# Antibody Fv variants against a DUF3263 protein

The target was a DUF3263 domain-containing protein from Pseudomonadota, possibly a single domain of it. Its binding site consisted of helical segments and adjoining loops.

Target sequence: MSSKEVNNARKQAHQADAELNLHLEIFGDGLAKERGWKYLLGIDAIRYYLMQKHHWTPAQLRAMSYEDLRFAMTEEIQSSTAPRDAI

Starting Fv: VH: QVQLVQSGAEVKKPGSSVKVSCKASGYNFSGHFINWVRQAPGQGLEYLGIILPRINFTNYNEKFKGRVTITADKSTSTAYMELSSLRSEDTAVYYCARLVAYDFGNEENSDVWGQGTMVTVSS VL: DVVMTQSPLSLPVTLGQPASISCRSSQSLLYIPGIEALYWFQQRPGQSPRRLIYQASYRDSGVPDRFSGSGSGTDFTLKISRVEAEDVGVYYCMQALHEPVTFGQGTKLEIK

The two are predicted to dock like this:
């Protein structure tokens, strides 16, 4: 692959990751609204949900990447009947 | 009953490796983090790293990154910690522990520690 | 790394008297309102550590009520209202908010 082809592939991968991360944050906002959480939005809502469900510590949750958190939320995301605010 | 049972004491030479096992019973092994902590003789506790077996997620204290490897075998409910390039200052008791954010009065959801494994590094 | 500083490091106490152990962190341990990621452990001679207090102030199951934890932010305290012979050992605070997880140096409690 040429240098241009390699860099274009990298750009597309970063954009796809950003979209997946945004989806996870929007899912977290939905959880916060559903649960009535006033101080937790986006990824913080995801982490708090997982702490409540699994008793994982804040340090453990903060060590998990967005990809790890998304994987941990697989059942919750898949049980959603429609993509919320999906772009 | 929730338990973490560790492998026996080891005597090692500098430059070698050690692999300590930690067998879990009485709870859902794959769904909980296993933490590794060590304690040099007469010293305090030092965190090494963690594994979440369900997704094979690991994270290491940067001080030990490159020398420590934490793995798990879900079929035997056993976690492993391997420390390479051993030095005399690695002489310590090594603990595995399940650490949780809350105690709900349920043994399945409380902290539990292994009995410790003494690793002695000497020439 | 978050530095956890305990004082005193050595704590001789007369049986039946109160004891107090301080733990200070170099960064705030407040995760969200009502949740401090600060934990207290007891290690009796020759034993594995045992958690006493989770989230700064909550006693683990089976921990005697003479143990209590308090504090927030960066300053935390473990108190034993009446020291008993079985309380001999080393006490550690631990923060579980910032990577890596870190412990205080330990406070050795002895009966004088």
């Amino acid at each position: 692959m040429s240098s241009k082809e390699v860099n274009n592939a990298r750009k597309q991968a970063h954009q796809a990751d950003a979209e997946l991360n945004l989806h996870l944050e929007i899912f977290g906002d939905g959880l916060a609204k559903e649960r009535g959480w006033k101080y937790l939005l986006g990824i913080d809502a995801i982490r708090y949900y997982l702490m409540q469900k699994h008793h994982w510590t804040p340090a453990q949750l903060r060590a998990m990447s967005y990809e790890d958190l998304r994987f941990a939320m697989t059942e919750e995301i898949q049980s959603s009947t429609a993509p919320r605010d999906a772009i | 009953q929730v338990q973490l049972v560790q492998s026996g004491a080891e005597v090692k030479k500098p430059g070698s490796s050690v692999k300590v096992s930690c067998k879990a019973s009485g709870y859902n092994f794959s769904g909980h983090f296993i933490n590794w902590v060590r304690q040099a003789p007469g010293q305090g506790l030092e965190y090494l790293g963690i594994i979440l077996p369900r997704i094979n997620f690991t994270n290491y204290n940067e001080k030990f990154k490159g020398r420590v490897t934490i793995t798990a075998d879900k079929s035997t409910s056993t976690a492993y910690m391997e420390l390479s390039s051993l030095r005399s200052e690695d002489t310590a008791v090594y603990y595995c522990a399940r650490l949780v954010a809350y105690d709900f009065g349920n043994e399945e959801n409380s902290d539990v520690w292994g009995q410790g494994t003494m690793v002695t590094v000497s020439s | 790394d978050v530095v956890m500083t305990q004082s005193p490091l050595s704590l001789p106490v007369t049986l039946g008297q109160p004891a107090s152990i301080s733990c200070r962190s170099s960064q705030s341990l407040l995760y969200i309102p009502g949740i401090e990621a600060l934990y207290w452990f007891q290690q009796r001679p020759g034993q594995s550590p045992r958690r006493l207090i989770y989230q700064a102030s909550y006693r683990d199951s089976g921990v005697p009520d003479r143990f209590s934890g308090s504090g927030s932010g960066t300053d935390f305290t473990l108190k034993i209202s009446r020291v008993e012979a079985e309380d001999v050992g080393v006490y550690y605070c631990m923060q579980a908010l910032h990577e890596p997880v870190t412990f205080g140096q330990g406070t050795k409690l002895e009966i004088k």

H: and L: mark the binder's heavy and light chains, and unprefixed residues are the target's. Numbering is sequential along each chain. Every structure, gain, loss and neutral result here was estimated by computation rather than measured. Each round modified the best design so far, called the reference.

## The Gln60 and Trp56 surface

Round 1 combined H:I50A and L:E99M, replacing side chains that lay against Gln60 and Ala63, respectively. The predicted gain was large, and both substitutions were kept. H:Ala50 only grazed Gln60, while L:Met99 settled against Ala59 and Gln60, and H:Tyr102 gained hydrogen bonds to the target backbone. Uncharged methionine may have suited this surface better than glutamate, though neither substitution was tested alone.

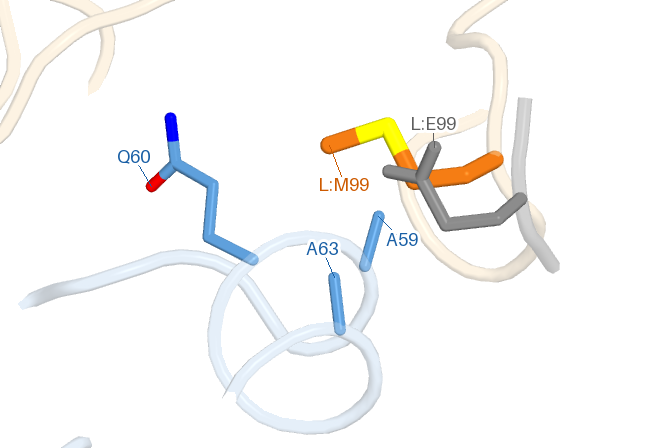
L:E99M beside Ala59, Gln60 and Ala63, with the old side chain gray, the new one orange and target residues blue. Throughout, dashed lines are the polar contacts of just the one model drawn; the description keeps to bonds found in a majority of the models.

Round 2 introduced H:F33W, H:L52N and H:R54L. H:Phe33 had touched Trp56 and Gln60, H:Leu52 had touched Trp56, and H:Arg54 had hydrogen-bonded to the Ala72 backbone. Computed binding fell sharply. All three replacements contacted Trp56, and H:Trp33 also reached Met64, but H:Phe57 lost Ala63 and Met64. Crowding by the larger ring, or polar asparagine against Trp56, could have been responsible.

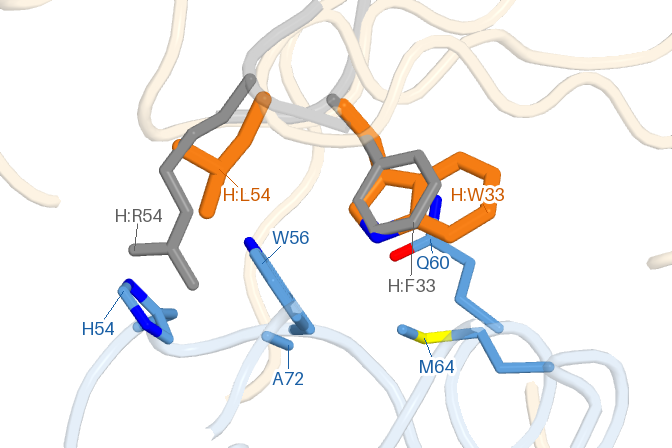
H:F33W and H:R54L near Trp56, Gln60, Met64 and Ala72.

## Around His54 and His55

Round 3 tested H:G31F in CDR-H1, where glycine's backbone hydrogen-bonded to Trp56. Predicted binding held level. Phenylalanine preserved that bond and leaned on His54, apparently to little benefit.

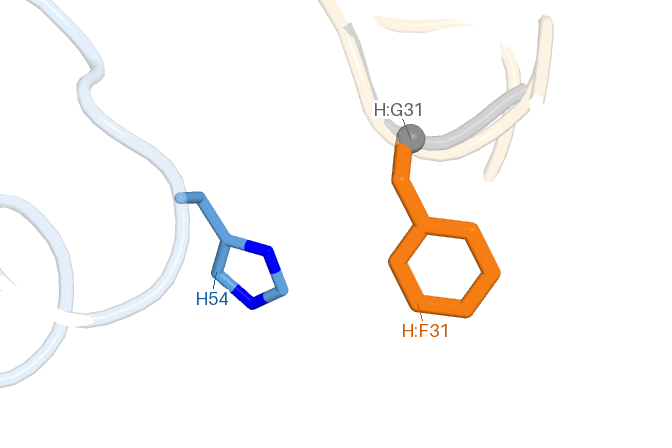
H:G31F beside His54.

Round 4 tried H:G31N at the same Trp56-bonded glycine. This was predicted to strengthen binding and entered the reference. Asparagine retained the backbone bond, rested against His54 and also hydrogen-bonded to it. The contrast with phenylalanine suggested that a polar partner suited this histidine better than bulk alone.

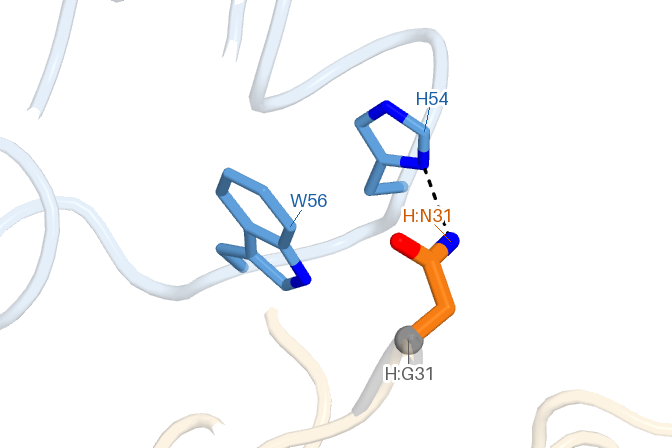
H:G31N beside His54 and Trp56.

Round 5 made H:I55T, H:V100A and L:I35F. H:Ile55 had contacted Asp68 and Phe71, H:Val100 had met His55, and L:Ile35 had touched Tyr48 and Met51. Computed binding went down. H:Thr55 kept only Phe71, H:Ala100 scarcely reached His55, and L:Phe35 exchanged Tyr48 for Pro58. H:Asn31 also lost its bond to His54. The smaller heavy-chain residues may have loosened the packing, although the effects could not be separated.

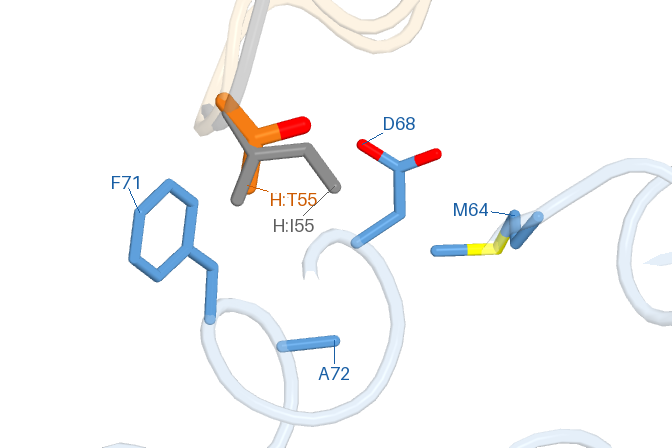
H:I55T near Asp68 and Phe71.

Round 6 brought together H:H32Q, H:R54L and L:H98Q. H:His32 had brushed His54 and Trp56, H:Arg54 had bonded to the Ala72 backbone, and L:His98 had skimmed Ala59 and Arg62. A predicted gain carried all three forward. H:Gln32 hydrogen-bonded to the His54 backbone, H:Leu54 lay against Trp56, and L:Gln98 remained peripheral. The new bond and nonpolar contact plausibly outweighed the loss of the Ala72 bond and of H:Asn31's bond to His54. H:R54L had also appeared in round 2, so it was unlikely to explain that loss alone.

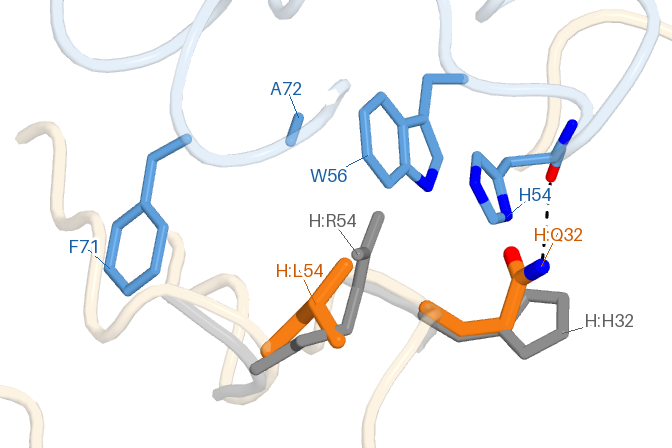
H:R54L and H:H32Q near His54, Trp56 and Ala72.

In round 7, H:Y102L removed a CDR-H3 tyrosine that touched Met51 and His55 and hydrogen-bonded to the Met51 and Gln52 backbones. Computed binding hardly moved. Leucine retained only the His55 contact, suggesting that those bonds offered little net benefit.

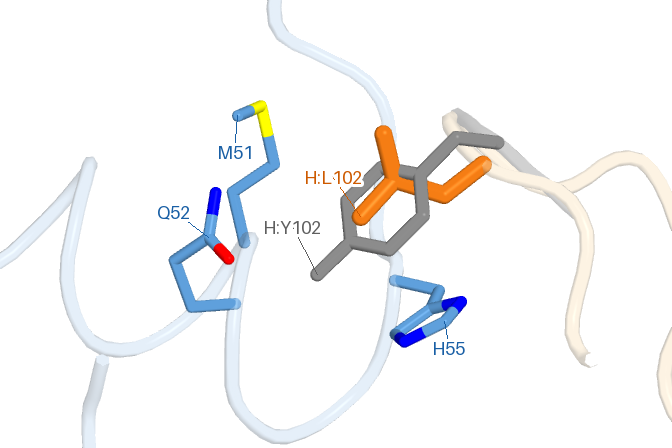
H:Y102L beside Met51, Gln52 and His55.

## CDR-H2 and the Asp68 helix

Round 8 paired H:L54Y with H:I55F, where leucine had met Trp56 and isoleucine had met Asp68 and Phe71. The predicted effect was neutral. H:Tyr54 found no lasting contact, whereas H:Phe55 kept both partners and added Ala72, so the changes may have offset each other.

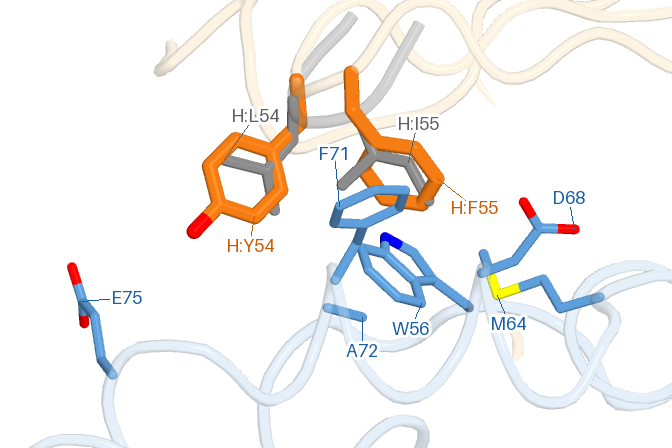
H:I55F and H:L54Y near Trp56, Asp68, Phe71 and Ala72.

Round 9 applied H:N28T, H:F57Y and H:V100T. H:Asn28 had lacked a stable partner, H:Phe57 had covered Ala63, Met64 and Asp68, and H:Val100 had touched His55. Binding was predicted to stay similar. H:Tyr57 hydrogen-bonded to the Ala63 backbone while still covering Met64 and Asp68, H:Thr100 kept His55, and H:Thr28 stayed unengaged. Similar shapes probably preserved the fit.

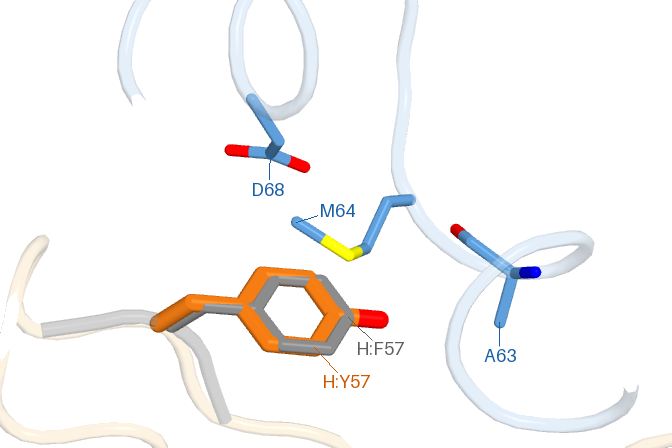
H:F57Y beside Ala63, Met64 and Asp68.

Round 10 used H:L52F and H:I55R, changing the leucine on Trp56 and the isoleucine on Asp68 and Phe71. A large predicted loss followed, even though H:Arg55 formed salt bridges with Glu67 and Asp68 and still touched Phe71. H:Phe52 stayed on Trp56, but H:Leu54 lost that ring and H:Asn31 lost His54. Phenylalanine may have crowded its neighbours, or the salt bridges may not have repaid the cost of stripping water from the charges.

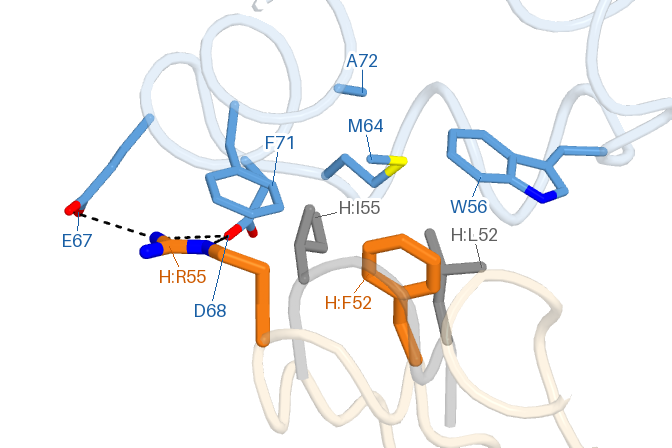
H:I55R and H:L52F near Trp56, Glu67, Asp68 and Phe71.

## The His55–Thr57 loop

Round 11 comprised H:Q32K, H:L99F and H:F104D. H:Gln32 had bonded to the His54 backbone, H:Leu99 had grazed Thr57 and Gln60, and H:Phe104 had rested on His55. There was no clear predicted change. H:Lys32 kept the bond, H:Phe99 remained marginal and H:Asp104 still met His55, so the preserved contacts probably sufficed.

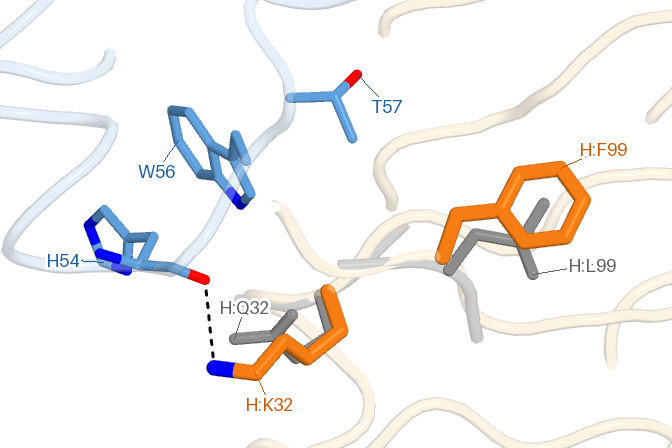
H:Q32K and H:L99F near His54, Trp56 and Thr57.

Round 12 made H:F33I alone, replacing the ring against Trp56 and Gln60. It was predicted to weaken binding greatly. Isoleucine touched both residues, but H:Leu54 lost Trp56, H:Phe57 lost Asp68 and L:Ile35 lost Met51. Phenylalanine's flat ring probably supported the surrounding fit in a way that branched isoleucine, and perhaps the larger tryptophan of round 2, could not.

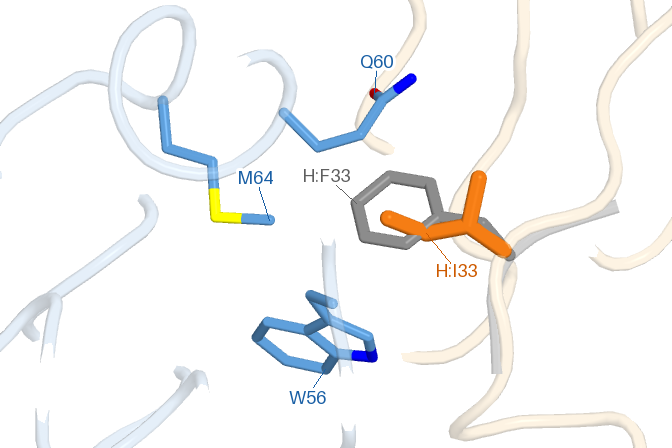
H:F33I beside Trp56, Gln60 and Met64.

Round 13 enlarged a ring resting on His55 through H:F104W. Computed binding stayed about the same. Tryptophan met the same histidine, its extra surface apparently unused.

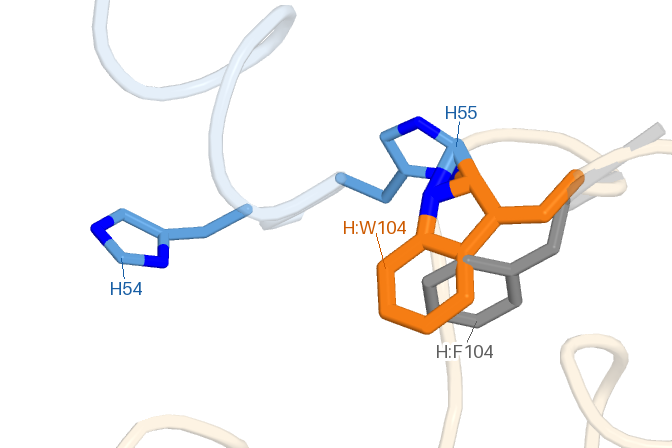
H:F104W beside His54 and His55.

## The light chain at Ala59 and Arg62

Round 14 joined H:L99V, H:F104L and L:L97F. H:Leu99 had brushed Thr57 and Gln60, and H:Phe104 had touched His55. L:Leu97 had lain against Arg62, with its backbone hydrogen-bonded to Ala59 and Arg62. Neither gain nor loss was predicted. The heavy-chain replacements kept their contacts, while L:Phe97 held Arg62 but lost the Ala59 bond. H:Asn35 also lost a bond to Gln60, and a new contact between L:Ala37 and Pro58 may have compensated.

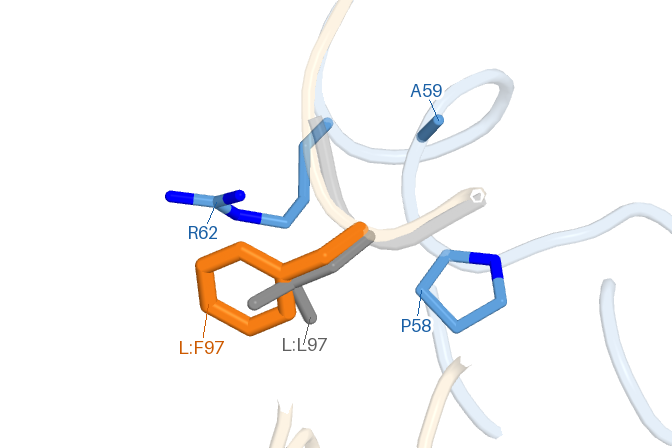
L:L97F near Pro58, Ala59 and Arg62.

Round 15 tested L:Y31E, L:Q55V and L:L97V. L:Tyr31 had covered Met51 and Pro58, L:Gln55 had just reached Met51, and L:Leu97 had engaged Ala59 and Arg62. Predicted binding was essentially unchanged. L:Glu31 formed a salt bridge with Arg62, L:Val55 had no persistent partner, and L:Val97 kept only the backbone bonds. The charge pair may have balanced the lost packing.

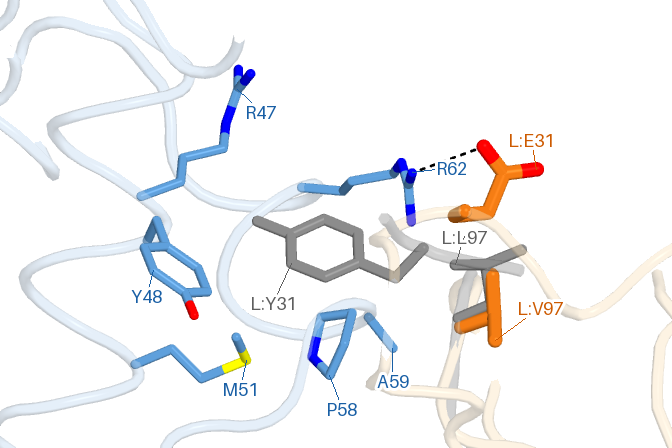
L:L97V and L:Y31E near Met51, Pro58, Ala59 and Arg62.

Round 16 changed the same leucine at Ala59 and Arg62 with L:L97Y. Computed binding remained level. Tyrosine preserved the Arg62 packing and the backbone bonds, consistent with a position that worked mainly through its backbone.

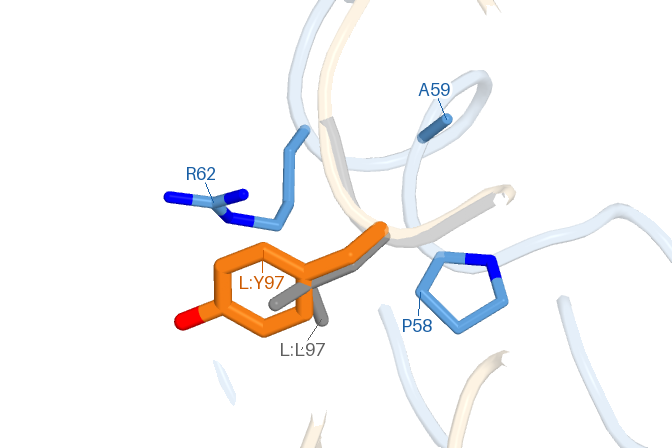
L:L97Y near Pro58, Ala59 and Arg62.

## CDR-H3 over Met51 and His55

Round 17 combined H:Y102W and H:F104W. Both old rings had touched His55, and the tyrosine had also engaged Met51 and Gln52. Little changed in predicted binding. H:Trp102 lay against all three residues without tyrosine's hydrogen bonds, H:Trp104 bonded to His55, and H:Leu54 lost Trp56. These exchanges seemingly cancelled out.

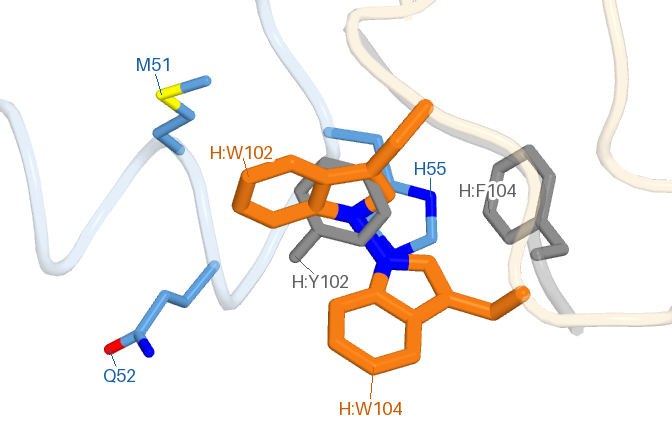
H:Y102W and H:F104W beside Met51, Gln52 and His55.

Round 18 replaced the phenylalanine on His55 through H:F104L. The computed effect was negligible. Leucine maintained the contact, although H:Leu54 again left Trp56, suggesting that H:104 needed no aromatic ring.

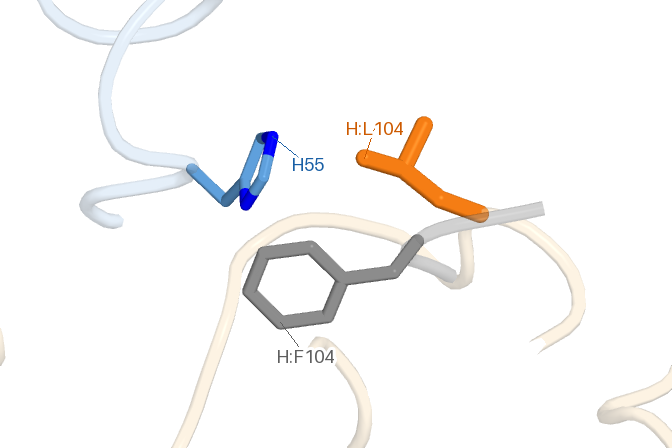
H:F104L beside His55.

## The whole interface

The best design was the reference established in round 6, carrying H:G31N, H:H32Q, H:I50A, H:R54L, L:H98Q and L:E99M. It showed a large predicted gain over the start, and its interface was modelled with confidence.

Best Fv: VH: QVQLVQSGAEVKKPGSSVKVSCKASGYNFSNQFINWVRQAPGQGLEYLGAILPLINFTNYNEKFKGRVTITADKSTSTAYMELSSLRSEDTAVYYCARLVAYDFGNEENSDVWGQGTMVTVSS VL: DVVMTQSPLSLPVTLGQPASISCRSSQSLLYIPGIEALYWFQQRPGQSPRRLIYQASYRDSGVPDRFSGSGSGTDFTLKISRVEAEDVGVYYCMQALQMPVTFGQGTKLEIK

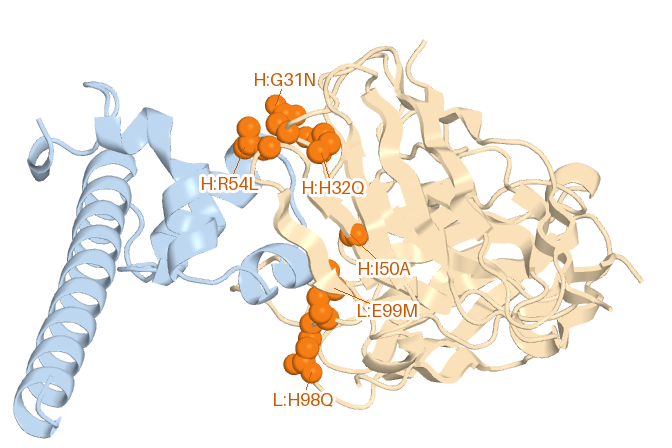
The whole complex, with the target pale blue, the binder pale orange and side chains that differ from the start as orange spheres.

The predictions favored a closely fitted nonpolar patch around Trp56 and Gln60, most clearly phenylalanine at H:33. Evidence from combined substitutions supported leucine at H:52, a hydrophobic residue at H:55 against Phe71, and H:Ala50 together with L:Met99. Beside His54 they favored polar partners: asparagine at H:31 and possibly a hydrogen-bond donor such as glutamine or lysine at H:32.

Backbone hydrogen bonds from H:Ala101, L:Ala96 and L:Leu97 tied the modelled binder to His55, Ala59 and Arg62. The side chains at H:102, H:104 and L:97 tolerated variety, and extra bulk there brought no predicted gain. The predictions argued against isoleucine at H:33 and against the combinations that enlarged that ring, replaced H:Leu52, or made H:55 polar or charged, even when new salt bridges formed.